# Substitutions in a minibinder against a ModE family transcriptional regulator

Target, a ModE family regulator from Burkholderiales (possibly a single domain of it): MRIRHRDLLAIGPGKVDLLEAIQAHGSIAAAARSMGMSYRRAWLLIDELNRALREPATHSGHGGVSGGGSGLTPAGERLVALYRDIEKTAQRACAEQLDGLLGLLKD

Starting minibinder, 87 residues: SNAVLDIRTTRTVVGGATIYVGETADGRIRLEVVVKENEKPTAELRKAKGVTREKVEQVMAEAFDLVNRYHPEYMLQLFALQDELLN

The site combines a helical surface of the target, carrying Ala29, Arg33, Tyr39, Arg40 and Trp43, with a glycine-rich stretch around His62. The binder meets it with two helices. From the first, Ala61, Phe64 and Asp65 lie against the target's Tyr39, Asn68 hydrogen-bonds to Trp43, and Arg69 reaches the glycine-rich stretch. From the second, Met75 and Phe79 cover Tyr39 and Trp43, while Asp83 forms a salt bridge with Arg40.

All structures and outcomes here come from computer prediction, with nothing measured in an assay. Each trial modifies the current lead, initially the starting design, and is compared with it. Substitutions are always in the binder.

## Trial 1: P72G and F79N

Together, P72G and F79N are predicted to impair binding severely. In the binder's second helix, Pro72 only grazes the target's Trp43, whereas Phe79 rests against Tyr39, Arg40 and Trp43. The variant cannot be placed on the target with confidence. Small, polar asparagine probably covers that aromatic surface poorly, but glycine could also loosen the helix. Neither is kept.

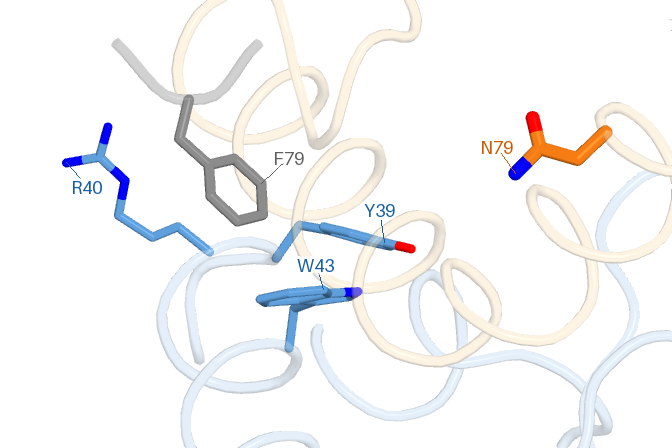
F79N laid onto the earlier design's pose near the target's Tyr39, Arg40 and Trp43, with the old side chain gray, the new one orange and target residues blue. Throughout, dashed lines are the polar contacts of just the one model drawn; the discussion ignores those that don't recur across predictions.

## Trial 2: V4E

V4E is predicted to be tolerated, with no real gain. This binder loop position makes no consistent target contact as either valine or glutamate, so the added charge has no evident partner. The starting design remains the current lead.

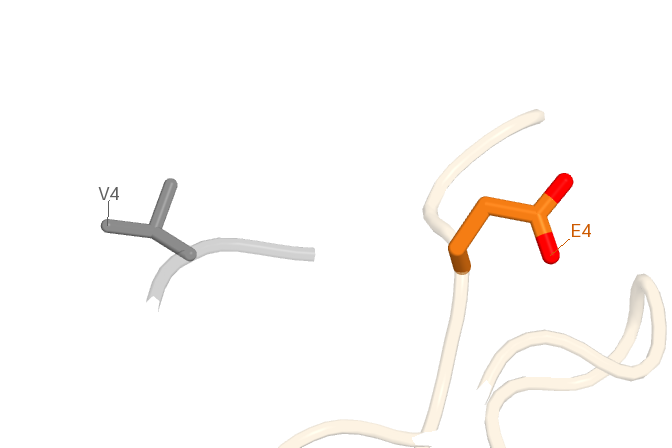
V4E, with the old binder laid onto the new pose and no target residue close enough to draw.

## Trial 3: A61F

A61F is predicted to boost binding greatly. Ala61, in the binder's first helix, touches the target's Tyr39; phenylalanine keeps that contact and extends to Ser38. The binder's Asp65 meanwhile loses its hydrogen bond to the backbone of the target's Ala29. The ring may bury more surface beside Tyr39 in this particular design, although the contact changes are modest for so large an effect. This variant becomes the current lead.

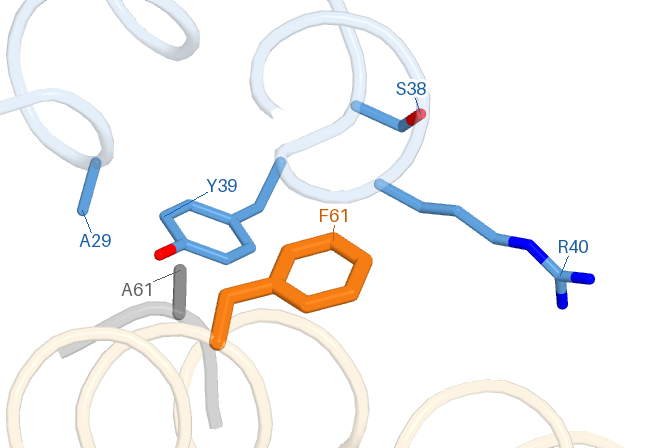
A61F with the target's Ala29, Ser38, Tyr39 and Arg40.

## Trial 4: F79W and D83E

With F79W and D83E, the binder is far less likely to bind, by the model. Both alter the second helix where it meets the target's Arg40, and no reliable complex emerges. Tryptophan may be too bulky for the space Phe79 fills between Tyr39, Arg40 and Trp43. Glutamate keeps the charge of Asp83, but its extra length could misalign the salt bridge. Either might be responsible, and both are dropped.

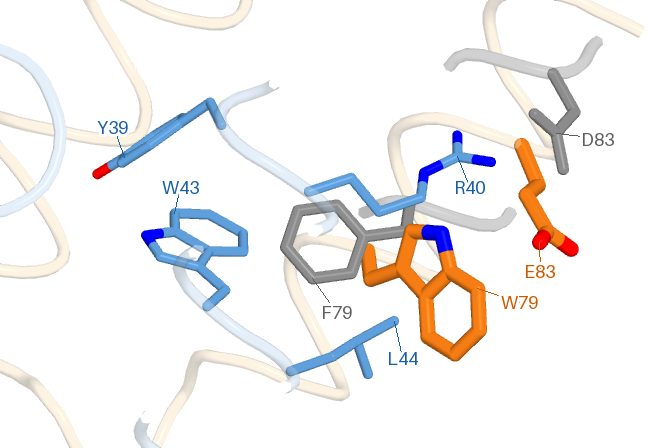
F79W and D83E with the target's Tyr39, Arg40, Trp43 and Leu44.

## Trial 5: F79R and D83E

Pairing F79R with D83E is predicted to be highly damaging. The binding geometry is again uncertain. Arginine would replace a nonpolar ring with a positive charge right beside the target's Arg40, a plausible source of repulsion. Since D83E is present here too, it could account for both this result and the previous one. The current lead stands.

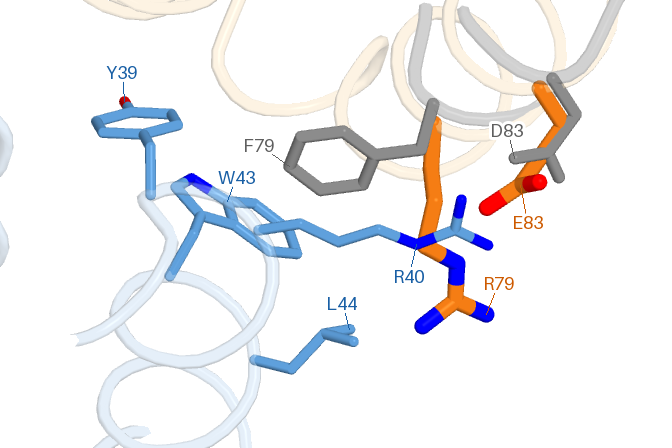
F79R and D83E laid onto the earlier design's pose near the target's Tyr39, Arg40, Trp43 and Leu44.

## Trial 6: V4Y and F79Y

V4Y plus F79Y is predicted to diminish binding sharply. In the current lead, the binder's Val4 just brushes the target's Arg33, while Phe79 is well embedded in the interface. The model finds no convincing arrangement for the variant. Tyrosine adds only a hydroxyl to Phe79, but burying that group without a hydrogen-bond partner can be costly. A bulky residue at position 4 may also contribute. The pair is discarded.

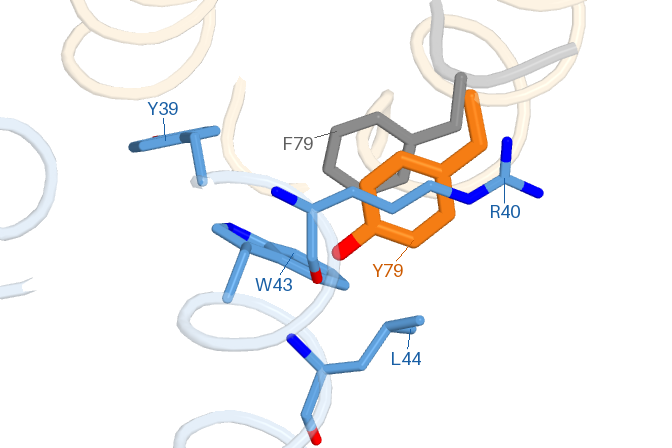
F79Y laid onto the earlier design's pose near the target's Tyr39, Arg40, Trp43 and Leu44.

## Trial 7: E37K and R69Q

Predicted binding is essentially unchanged by E37K and R69Q. Binder position 37 lies in a loop and has no stable target contact with either charge. Arg69, in the first helix, now lies along the target's Gly61, His62 and Gly69. Glutamine trades His62 for Gly68 and hydrogen-bonds to the backbone of Gly69. Glycines leave their backbone accessible, so a neutral amide seems an adequate replacement here. Neither substitution is carried forward.

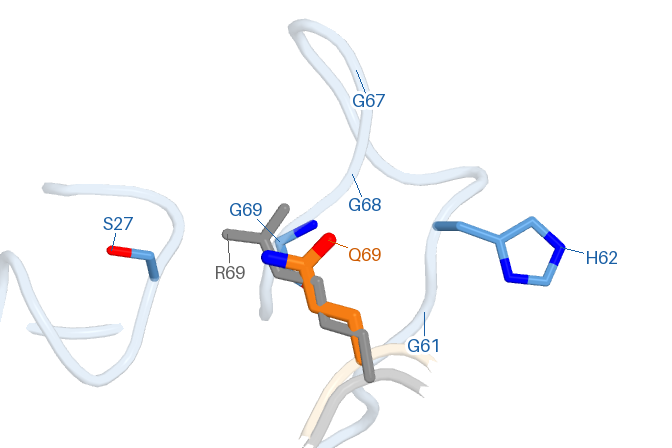
R69Q with target residues including Gly61, His62, Gly68 and Gly69.

## Trial 8: V4T and M75S

The combination of V4T and M75S is predicted to impair binding heavily. The binder's Val4 is marginal to the interface, but Met75 lays its flexible, nonpolar side chain against the target's Tyr39 and Trp43. No dependable bound structure is obtained. Serine is too short and polar to cover those rings in the same way, making it the likelier cause, though it is not tested alone. The current lead is retained.

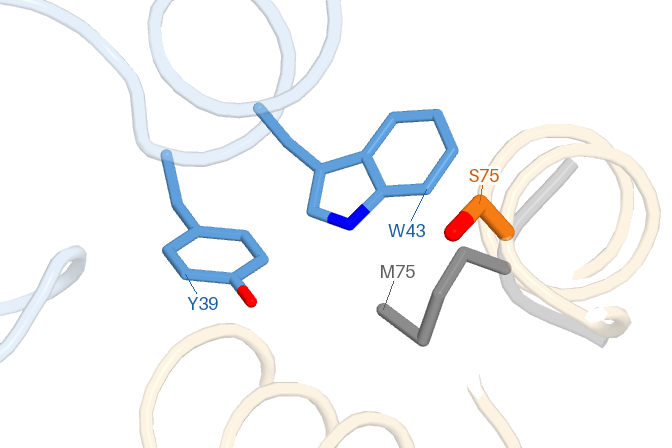
M75S laid onto the earlier design's pose near the target's Tyr39 and Trp43.

## Trial 9: N68I

N68I alone makes the design much less likely to bind, by the model. Asn68, in the binder's first helix, hydrogen-bonds to the target's Trp43; with isoleucine, the model cannot settle on a complex. Isoleucine has no polar side-chain group to make that bond, and its branched shape may crowd the site. A nonpolar residue is therefore not automatically a good neighbor for tryptophan. Asn68 stays.

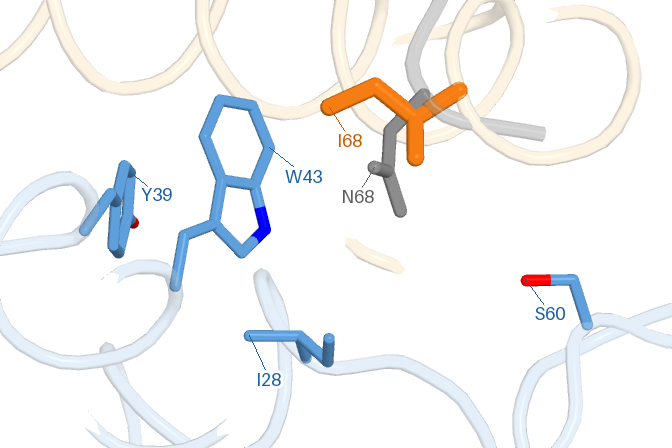
N68I with the target's Ile28, Tyr39, Trp43 and Ser60.

## Trial 10: F79L

F79L is predicted to be tolerated, leaving binding about level. Like phenylalanine, leucine contacts the target's Tyr39, Arg40 and Trp43, and its backbone also hydrogen-bonds to Arg40.

Elsewhere, the binder's Gln58 gains contact with the target's Arg33, and Asp65 touches Gly68 and regains its bond to the Ala29 backbone. In exchange, the binder's Glu62 loses a salt bridge to Arg33, Phe61 leaves Ser38, and Tyr70 leaves His62. Position 79 apparently needs no aromatic ring, provided the side chain is nonpolar and of suitable size. With no gain, Phe79 remains.

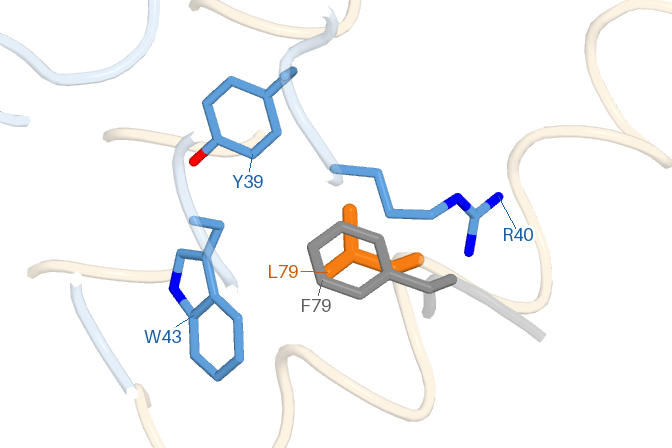
F79L with the target's Tyr39, Arg40 and Trp43.

## Trial 11: D65N and P72L

A large loss of binding is predicted for D65N with P72L. The binder's Asp65 sits against the target's Ala29 and Tyr39 and hydrogen-bonds to the tyrosine, while Pro72 skims Trp43. The variant's position on the target is unresolved. Asparagine may be a weaker acceptor for the tyrosine hydroxyl than a carboxylate. Alternatively, proline may help shape the start of the second helix, since both variants lacking it fare badly. Neither change is adopted.

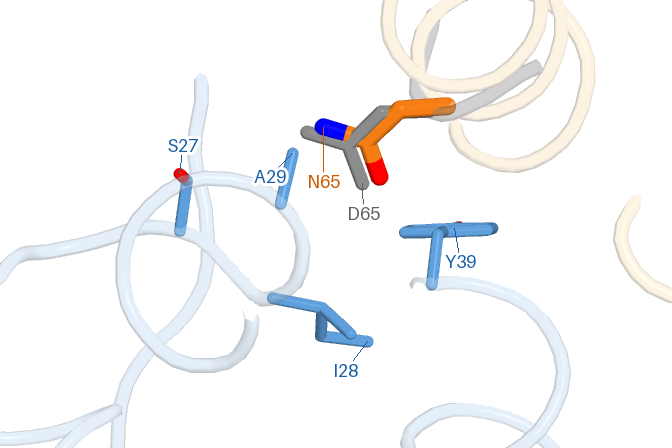
D65N laid onto the earlier design's pose near the target's Ser27, Ile28, Ala29 and Tyr39.

## Trial 12: E32K and E44V

E32K and E44V together are predicted to have little effect on binding. Both lie in binder strands and make no lasting target contact before or after, which probably explains the tolerance for losing their negative charges. The binder's Arg69 shifts, giving up the target's Gly61 and hydrogen-bonding to His62 through its own backbone. The current lead does not change.

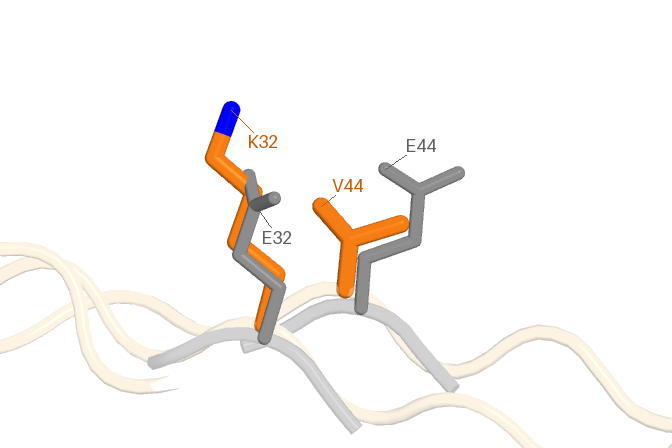
E32K and E44V, with no target residue close enough to draw.

## Trial 13: E62K and F79Y

Combining E62K with F79Y is predicted to be very damaging. The binder's Glu62, in the first helix, forms a salt bridge with the target's Arg33, and lysine would set like charges against each other. No trustworthy pose results. Tyrosine at position 79 has now fared badly with two different partners, which casts suspicion on its hydroxyl without isolating it. Both substitutions are left behind.

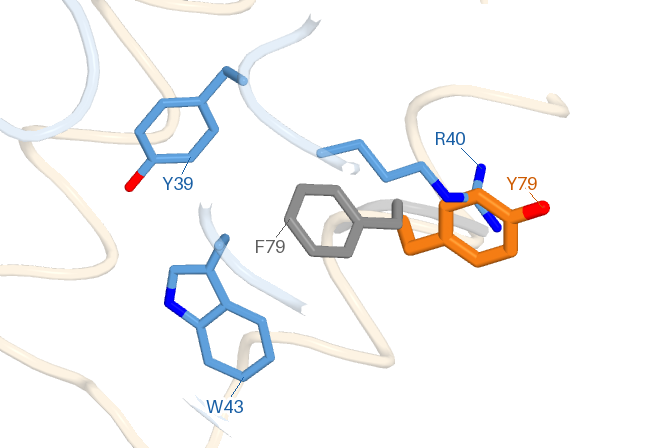
F79Y laid onto the earlier design's pose near the target's Tyr39, Arg40 and Trp43.

## Trial 14: V4E and R69Q

V4E with R69Q is predicted to improve binding. Binder position 4 loses its faint contact with the target's Arg33, while neighboring Leu5 settles against that arginine. Gln69 keeps the target's Gly61 and His62, exchanges Gly69 for Gly68, and hydrogen-bonds to His62 through its own backbone.

Each substitution appeared earlier in a neutral trial, V4E alone and R69Q with E37K, so neither can take sole credit. Small adjustments near Arg33 and the glycine-rich loop may add up. Both pass into the new current lead.

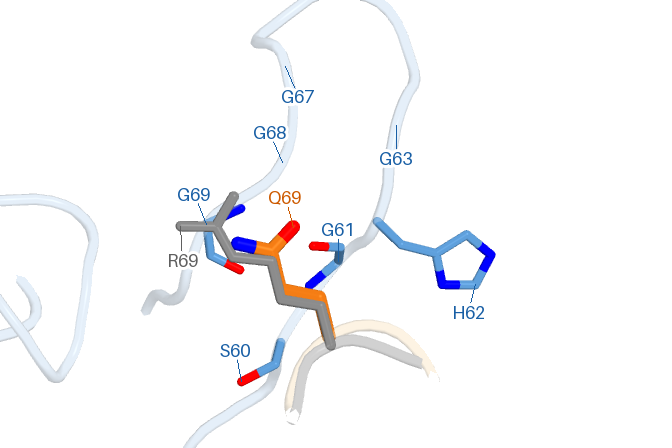
R69Q with target residues including Gly61, His62, Gly68 and Gly69.

## Trial 15: L5D and E62L

L5D and E62L are predicted to diminish binding substantially. The binder's Leu5 leans on the target's Arg33 and Glu62 pairs with its charge, but neither replacement holds any target contact. The binder's Phe61 picks up Ala29, while Asp65 loses its packing against Tyr39, and Gln69 loses both Gly61 and the bond to His62.

Releasing Arg33 appears to disturb the first helix more widely. Aspartate at position 5 does not take over the salt bridge, suggesting that placement matters as much as charge. The variant is set aside.

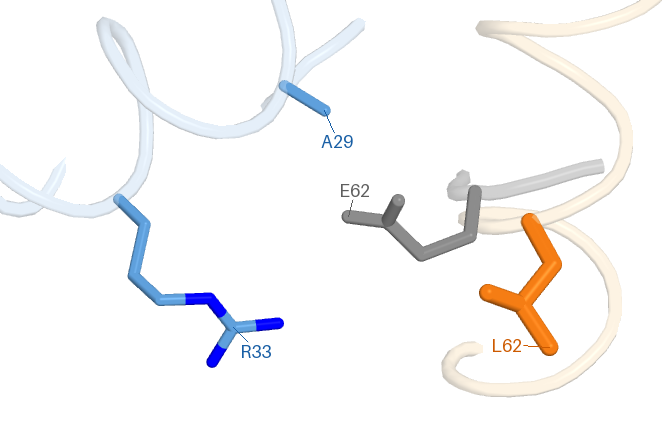
E62L with the target's Ala29 and Arg33.

## Trial 16: V34T and F61A

V34T together with F61A is predicted to be advantageous. Binder position 34, in a strand, has no persistent target contact as valine or threonine. At position 61, the ring by now touches only the target's Tyr39, and alanine preserves that contact.

The contacts do not explain the gain. It also reverses the substitution of trial 3, so any benefit of phenylalanine seems to depend on the rest of the binder, or is outweighed by an indirect effect of Thr34. Both changes are kept.

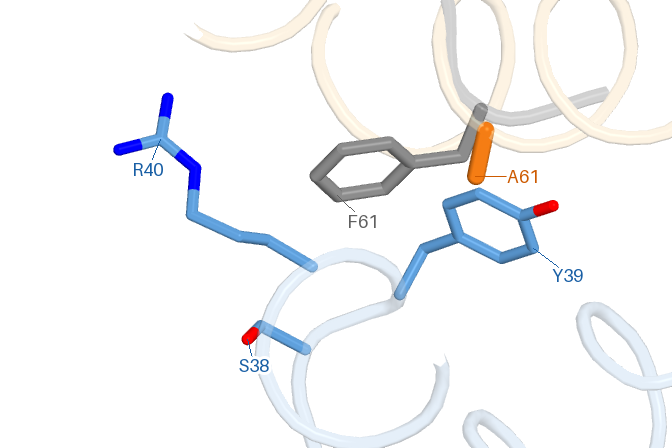
F61A with the target's Ser38, Tyr39 and Arg40.

## The resulting design

The best design overall is the product of trial 16: SNAELDIRTTRTVVGGATIYVGETADGRIRLEVTVKENEKPTAELRKAKGVTREKVEQVMAEAFDLVNQYHPEYMLQLFALQDELLN

It differs from the start by V4E, V34T and R69Q. It is far more likely to bind, by the model, and its interface is predicted with confidence.

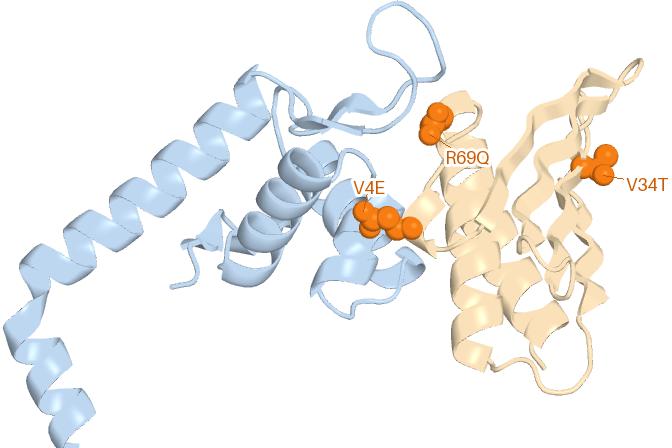
The whole final complex, with the target pale blue, the binder pale orange and side chains that differ from the start as orange spheres.

## What this target wants from a binder

The predictions favor nonpolar cover for the target's Tyr39 and Trp43, supplied by the binder's Phe64, Met75 and Phe79. Leucine also serves at 79, and either alanine or phenylalanine can suit 61, depending on context. Precisely placed polar groups complete this patch: Asp65 for Tyr39 and Asn68 for Trp43.

The favored designs also give each target arginine an acidic partner. The binder's Glu62 pairs with Arg33, supported by Leu5, and Asp83 pairs with Arg40, supported by a hydrogen bond from Gln82. Along the target's His62 loop, glutamine or arginine fits binder position 69, with Tyr70 alongside.

The clearest thing to avoid is isoleucine in place of Asn68. The predictions also disfavor polar, charged or larger residues at 79, serine at 75, replacing Pro72, altering the acids at 62, 65 and 83, and aspartate at 5, although each of these was tried only alongside another substitution.